Engineer: The target is the beta-lactamase-inhibitor-like PepSY-like domain-containing protein of Niastella yeongjuensis, possibly just one domain: MEEKIADNVQKKFSKNFPGITGEVWATLRNGYEVVFKNGKVQNRVFLTRKGNIKYQISYYTEAELPADVRKRVKSEFFDYNIFCVQEINYNQAKIYLVTLEDKTTWKVLRLDDNEMEVYKEFVKG

The starting nanobody, numbered sequentially rather than by an antibody scheme, is: QVQLVESGGGLVQAGGSLRLSCAASGFTYIDDLMAWYRQAPGKEREWVAAINLVLGPTKYADSVKGRFTISRDNAKNTVYLQMNSLKPEDTAVYYCYVPSSLGYWGQGTQVTVSA

Predicted structure:
């Protein structure tokens, strides 16, 4: 059954994410979690008890990766395929986790405005 | 902490099928990638297949494309590897692996394909 969510929280959600339908809510100890698809982007948003955004994780493929971020990735990893992306928005900061692969390796890059680093790496064999 | 338990291995004749399961717990909202690896005696562990648990895309090693299918049941927190048209060279211990954690591996499940 649907969880009962306070009217003011639902109104704030609809204001922040207009036109979203099919969202799935969960009540947490300190607020709410809401999961929804916006076009080709899957989202997980964490809200305060008053309905304000704590942070948001967006999941998508290369097609939705901003062009400037893609350019930064390809400047060093041009021979890698971009498999998937997580975009984390927290306290006005934006962090990308970009999963890459080539014939022998999987890599996860972590990017912010200033830095790009190999966050994780594992062999294919 | 991620915990992974593989099952479904066994002995099967060439051309046969097996379905492996990886029951997973302790995933966080940023743990969105899961992979199957295998290790044959005397060889290095090799990647077999991967799936993005949130978005659904999959990727396969060339040696298994068209024969193996990775899938998920998020309600059961379980990932599957359906292995069809098995060959003796598929004989190995199969592991599930979550790269977004500290790289936890399960104990593995033995798959043996007889000629």
């Amino acid at each position: 059954m649907e969880e009962k969510i306070a009217d003011n929280v639902q109104k704030k959600f609809s204001k922040n994410f207009p036109g979203i339908t099919g969202e799935v809510w969960a009540t947490l100890r300190n607020g709410y979690e809401v999961v929804f698809k916006n076009g080709k982007v899957q989202n997980r948003v964490f809200l305060t008890r008053k309905g304000n955004i704590k942070y948001q994780i967006s999941y998508y493929t290369e097609a939705e990766l901003p062009a400037d971020v893609r350019k930064r990735v390809k400047s060093e990893f041009f021979d890698y395929n971009i498999f998937c992306v997580q975009e984390i928005n927290y306290n006005q900061a934006k962090i990308y986790l970009v999963t890459l692969e080539d014939k022998t390796t999987w890599k996860v890059l972590r990017l912010d405005d200033n830095e790009m680093e190999v966050y994780k790496e594992f062999v294919k064999g | 902490q991620v915990q992974l338990v593989e099952s479904g291995g066994g002995l099967v004749q060439a051309g046969g099928s097996l379905r492996l399961s990886c029951a997973a717990s302790g995933f966080t909202y940023i743990d969105d990638l899961m992979a199957w690896y295998r290790q044959a005696p005397g060889k290095e562990r090799e990647w077999v297949a991967a799936i993005n648990l949130v978005l659904g895309p999959t990727k396969y090693a060339d040696s298994v494309k068209g024969r193996f299918t990775i899938s998920r049941d998020n309600a059961k927190n379980t990932v599957y590897l359906q292995m069809n048209s098995l060959k003796p060279e598929d004989t190995a211990v199969y592991y599930c692996y979550v790269p977004s954690s500290l790289g936890y591996w399960g104990q593995g499940t033995q798959v043996t394909v007889s000629a």

Where does it sit?

Analyst: Mostly on the target's strands. CDR1 lies against Arg44, Phe46 and Gln86, CDR2 against Tyr59, Tyr60 and Phe83, and CDR3 against Lys120 and Phe122. All structures and binding effects here are model predictions, not laboratory measurements.

Engineer: With that as the reference, what about nanobody aspartate 32 to valine and tyrosine 97 to isoleucine?

Analyst: The modelled interaction gets stronger, and this candidate becomes the reference. Val32 gives up a hydrogen bond to target Gln86 but still packs there and adds target Tyr59, which plausibly suits a nonpolar side chain. Ile97 loses contact with target Phe122. Meanwhile, nanobody Tyr29 gains a hydrogen bond to target Glu33.

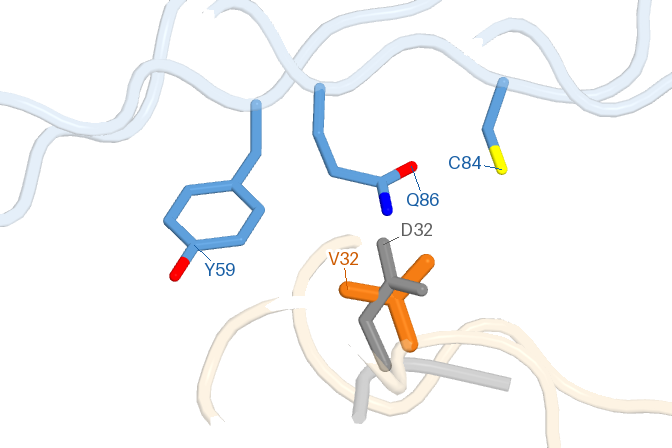
Aspartate 32 to valine, with the old side chain gray, the new one orange, and target Tyr59, Cys84 and Gln86 blue. These views use one predicted model apiece and draw its polar contacts as dashes; the description keeps to bonds found in a majority of the models.

Engineer: How about tyrosine 29 to isoleucine, asparagine 52 to tyrosine, valine 54 to proline and leucine 55 to glycine?

Analyst: Binding is much less likely, by the model, which finds no reliable placement. In the reference, Tyr29 rests on target Arg44 and Phe46, while the three CDR2 residues cover a patch including target Tyr59, Tyr60 and Phe83. Disturbing both loops may cost too much packing.

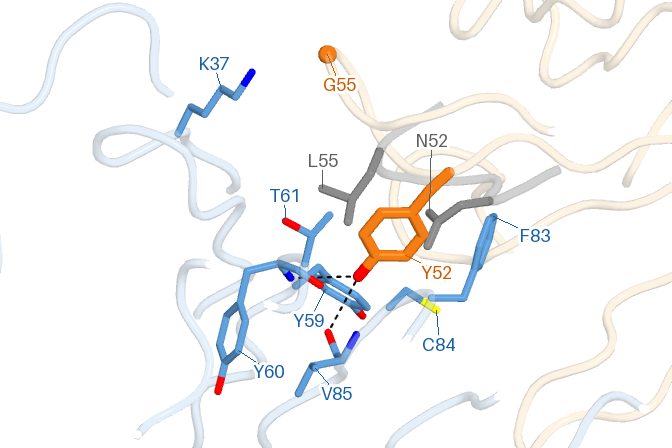
Asparagine 52 to tyrosine and leucine 55 to glycine, near target Tyr59, Tyr60 and Phe83.

Engineer: And isoleucine 97 to tyrosine with serine 101 to arginine?

Analyst: That is predicted to be helpful, giving a new reference. The restored Tyr97 meets target Phe122 again, a natural aromatic pairing. Arg101 grazes target Tyr119 and Lys120, where serine had no steady contact. Either could contribute.

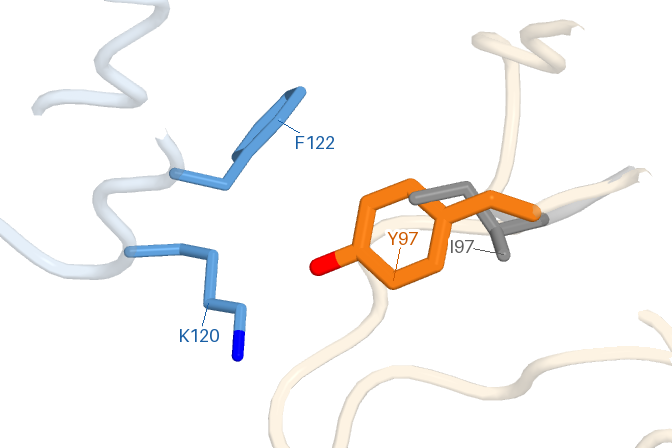
Isoleucine 97 to tyrosine, beside target Lys120 and Phe122.

Engineer: What of valine 32 to serine and proline 57 to leucine?

Analyst: The pair is predicted to be harmless, with no gain, so the reference stays. Ser32 keeps touching target Tyr59 and hydrogen-bonds to Gln86, suggesting that a small polar residue also fits. Leu57 lies on target Phe83, as proline does.

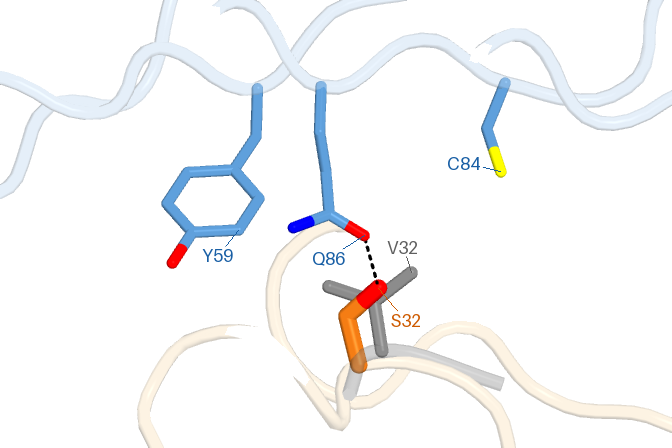
Valine 32 to serine, near target Tyr59, Cys84 and Gln86.

Engineer: Suppose we change lysine 59 to glycine and serine 100 to glutamate?

Analyst: The prediction is very harmful, with no dependable complex. Glycine removes a salt bridge to target Glu101 and packing against target Trp106. Ser100 only brushes target Lys120, so the lost lysine is the likelier cause.

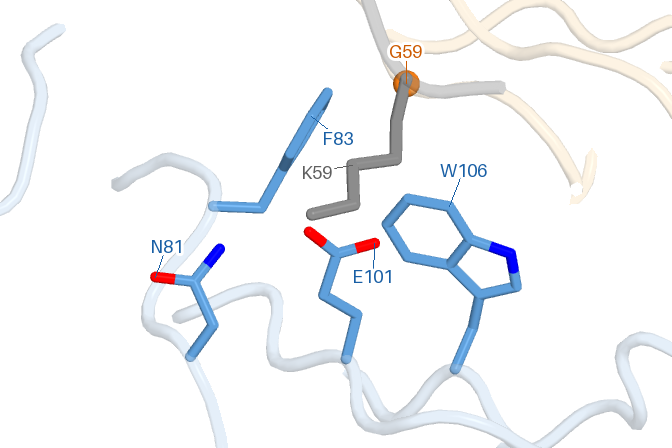
Lysine 59 to glycine, near target Glu101 and Trp106.

Engineer: Take tyrosine 29 to histidine, leucine 55 to phenylalanine, proline 57 to phenylalanine and glycine 103 to isoleucine.

Analyst: The modelled interaction gets much weaker. His29 still meets target Arg44 and Phe46 but lacks the bond to Glu33. Both phenylalanines add contacts, and Ile103 makes no steady one. Nanobody Ile30 loses target Ile88 and Leu97, so the extra bulk may unseat CDR1.

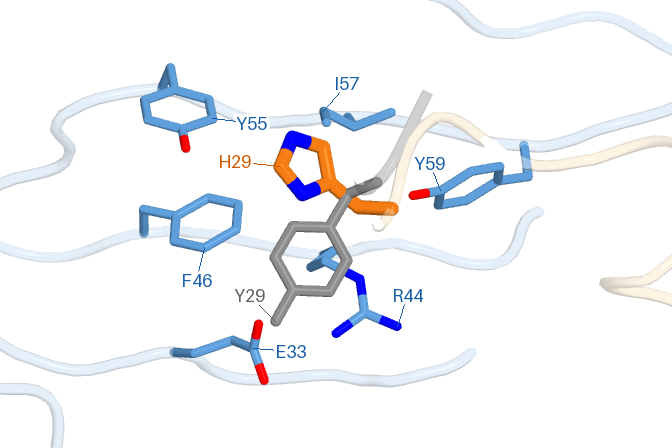
Tyrosine 29 to histidine, among target Glu33, Arg44 and Phe46.

Engineer: What about tyrosine 29 to histidine, valine 32 to phenylalanine, leucine 55 to valine and tyrosine 97 to valine?

Analyst: By the model, this candidate is far less likely to bind, and its position is uncertain. Residues touching target Phe46, Gln86, Tyr60 and Phe122 all change together, so the blame cannot be assigned.

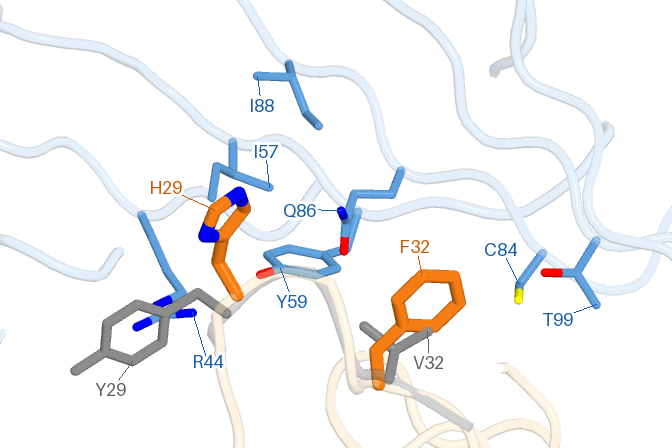
Tyrosine 29 to histidine and valine 32 to phenylalanine, near target Arg44, Tyr59 and Gln86.

Engineer: And valine 32 to isoleucine with arginine 101 to threonine?

Analyst: The modelled interaction weakens sharply. Ile32 keeps valine's partners, target Tyr59 and Gln86, while Thr101 loses a faint touch on target Tyr119. Nanobody Ile30 also leaves target Ile88. Crowding at position 32 is possible, but the contacts hardly explain so large a drop.

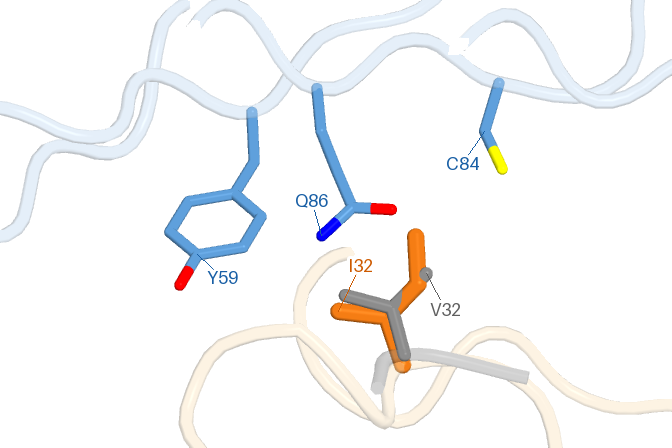
Valine 32 to isoleucine, near target Tyr59, Cys84 and Gln86.

Engineer: How do tyrosine 29 to glutamate and leucine 55 to alanine fare?

Analyst: They are predicted to be severely harmful, leaving no trustworthy pose. Glutamate replaces the ring against target Phe46 and could bring a negative charge near target Glu33. Alanine is probably too short to cover target Tyr59 and Tyr60.

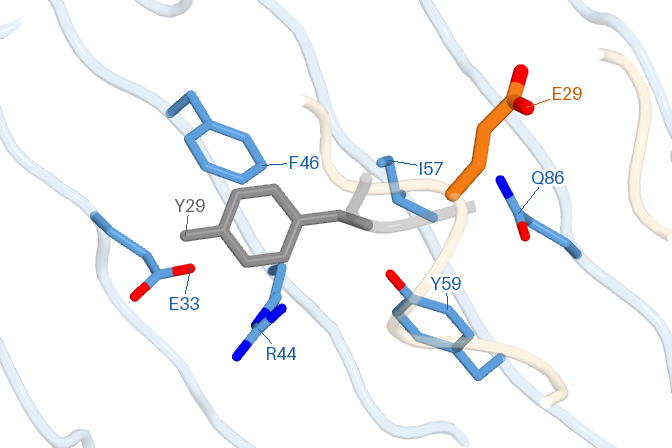
Tyrosine 29 to glutamate, near target Glu33, Arg44 and Phe46.

Engineer: What about proline 99 to tyrosine and leucine 102 to tyrosine?

Analyst: Binding becomes much less likely, by the model. Tyr99 keeps target Phe122 and adds packing and a hydrogen bond with Trp106, while Tyr102 loses leucine's slight touch on target Lys120. Nanobody Leu33 shifts from Phe122 to Trp106, perhaps displaced. Added contacts need not mean a better fit.

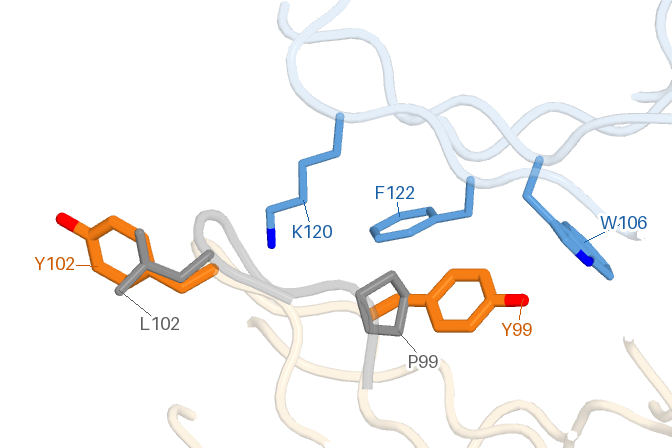
Proline 99 to tyrosine and leucine 102 to tyrosine, near target Trp106, Lys120 and Phe122.

Engineer: And leucine 55 to glycine with tyrosine 97 to histidine?

Analyst: The model finds this far less likely to bind and cannot place it confidently. Glycine leaves no side chain for target Tyr59 and Tyr60, and histidine offers target Phe122 a more polar ring. Since an earlier reference managed without Tyr97, losing leucine may matter more.

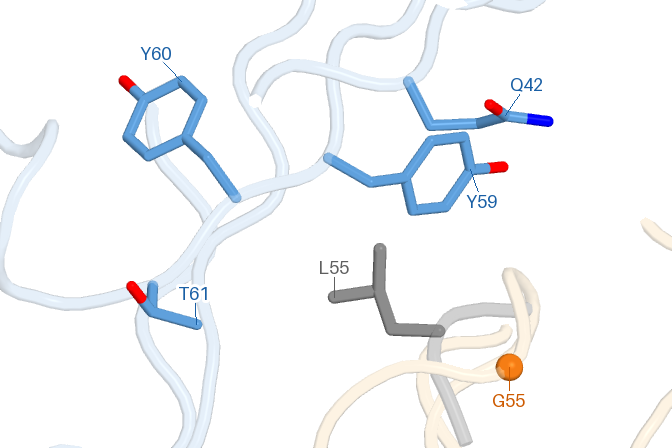
Leucine 55 to glycine, beside target Tyr59 and Tyr60.

Engineer: Consider proline 57 to leucine, proline 99 to alanine, arginine 101 to serine and leucine 102 to arginine.

Analyst: The modelled interaction is essentially unchanged, and the reference stands. Leu57 keeps target Phe83 and adds Thr61. Ala99 keeps target Phe122, and its backbone bonds to Lys120. Positions 101 and 102 have little contact before or after, so arginine at 101 seems dispensable here.

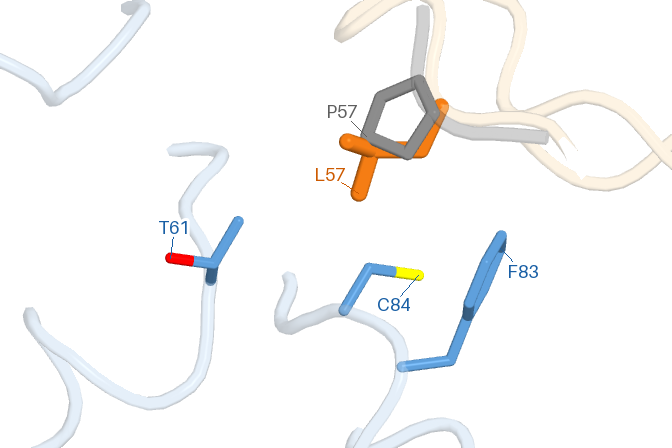
Proline 57 to leucine, near target Thr61, Phe83 and Cys84.

Engineer: What about threonine 28 to serine, leucine 53 to threonine, proline 57 to leucine and proline 99 to alanine?

Analyst: This candidate is more likely to bind, by the model, and becomes the reference. Positions 28 and 53 have no steady target contact either way. Leu57 and Ala99 retain target Phe83 and Phe122, respectively, and nanobody Leu33 gains target Trp106. That gain also appears in poorer candidates, so the contacts leave the improvement unexplained.

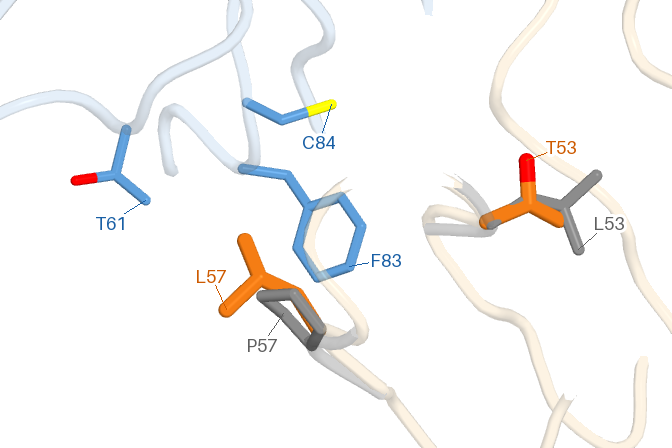
Proline 57 to leucine and leucine 53 to threonine, with target Thr61, Phe83 and Cys84.

Engineer: And tyrosine 29 to phenylalanine with isoleucine 30 to histidine?

Analyst: The modelled interaction gets weaker. Phe29 keeps its ring on target Arg44 and Phe46 but has no hydroxyl for Glu33. His30 gives up isoleucine's packing on target Ile57, Ile88 and Leu97 and its backbone bond to Gln86, leaving only glancing contacts.

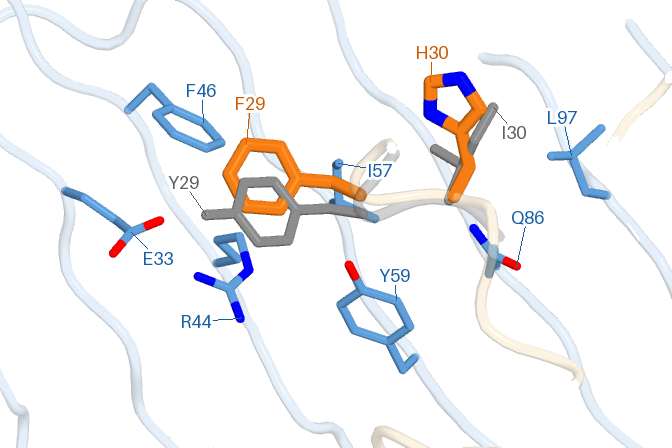
Tyrosine 29 to phenylalanine and isoleucine 30 to histidine, near target Glu33, Phe46 and Leu97.

Engineer: How about isoleucine 30 to lysine and serine 100 to alanine?

Analyst: Together they are predicted to be harmful. Lys30 merely skims target Gln86 and Ile88, while position 100 still brushes target Lys120. The likely cost is trading isoleucine for a charged residue at a hydrophobic patch.

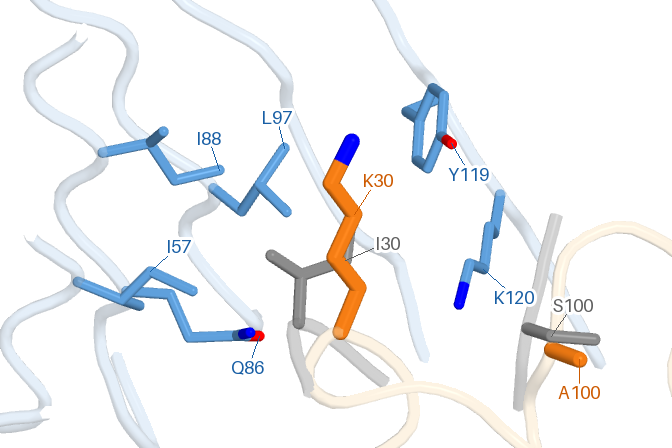
Isoleucine 30 to lysine and serine 100 to alanine, near target Ile88, Leu97 and Lys120.

Engineer: Take tyrosine 29 to leucine, valine 32 to tyrosine, leucine 55 to methionine and leucine 57 to threonine.

Analyst: The predicted harm is large, and no convincing pose emerges. Leucine cannot supply the hydrogen bond to target Glu33, and Tyr32 may crowd target Tyr59 and Gln86. The residues against target Tyr60 and Phe83 change too, obscuring the cause.

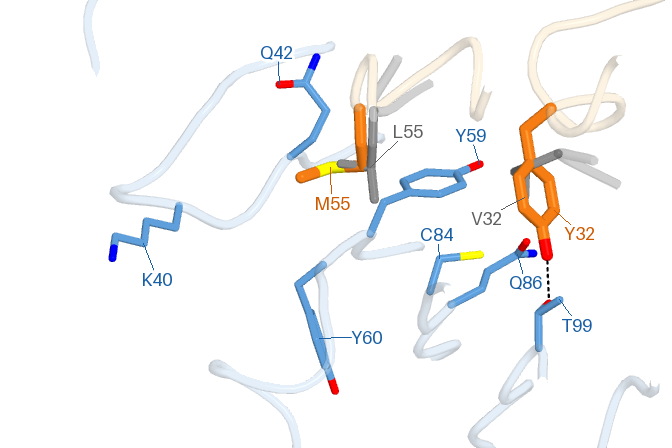
Leucine 55 to methionine and valine 32 to tyrosine, near target Tyr59, Tyr60 and Gln86.

Engineer: And tyrosine 29 to asparagine, serine 100 to glutamate, arginine 101 to isoleucine and glycine 103 to leucine?

Analyst: The modelled interaction becomes far weaker. Asn29 still touches target Arg44 and Phe46, but hydrogen-bonds to target Tyr55 instead of Glu33. Ile101 loosens arginine's packing on target Tyr119, and the other two only graze the target. Losing tyrosine is a plausible cause, though not isolated.

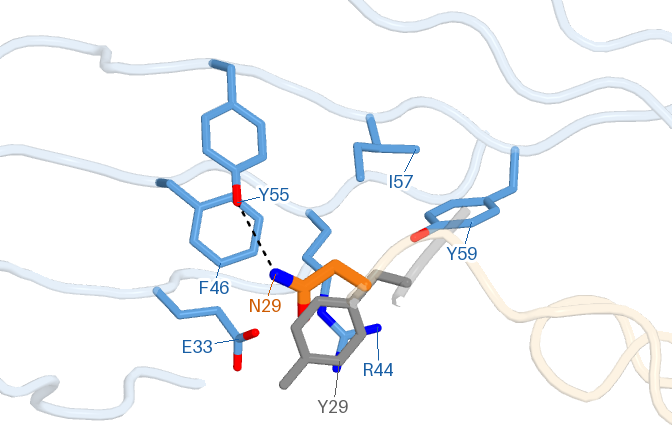
Tyrosine 29 to asparagine, among target Glu33, Arg44, Phe46 and Tyr55.

Engineer: Which design is best overall?

Analyst: The reference carrying Ser28, Val32, Thr53, Leu57, Ala99 and Arg101, with Tyr97 restored. Its interface is confidently modelled, and it is predicted to be far more likely to bind than the start.

Its sequence is: QVQLVESGGGLVQAGGSLRLSCAASGFSYIDVLMAWYRQAPGKEREWVAAINTVLGLTKYADSVKGRFTISRDNAKNTVYLQMNSLKPEDTAVYYCYVASRLGYWGQGTQVTVSA

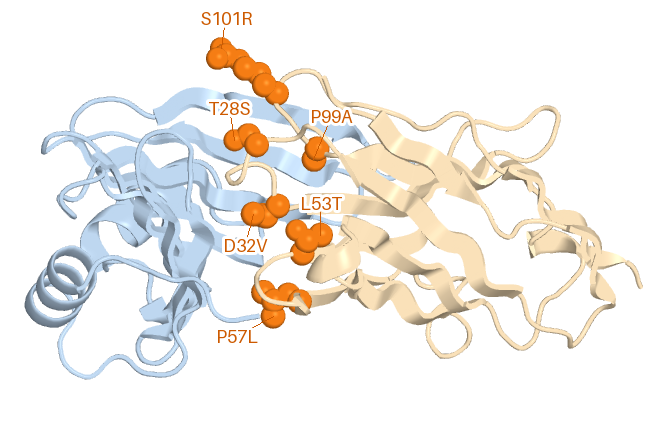
The final complex, with the target pale blue, the nanobody pale orange and side chains that differ from the start as orange spheres.

Engineer: So what does this target want?

Analyst: The predictions favor nanobody Tyr29 against target Arg44, Phe46 and Glu33, and a hydrophobic Ile30 against target Ile57, Ile88 and Leu97. They favor a small residue at nanobody position 32, Leu55 on the target's Tyr59 and Tyr60, and Lys59 paired with target Glu101. Nanobody Tyr97 and a compact residue at 99 suit target Phe122, while framework Tyr37 and Trp47, never varied, hydrogen-bond to the target's terminal backbone.

Substitutions always come in groups, so these individual preferences are inferences. The predictions argue against replacing nanobody Tyr29, Leu55 or Lys59, putting polar or charged side chains at 30, and adding bulk at 32 or 99.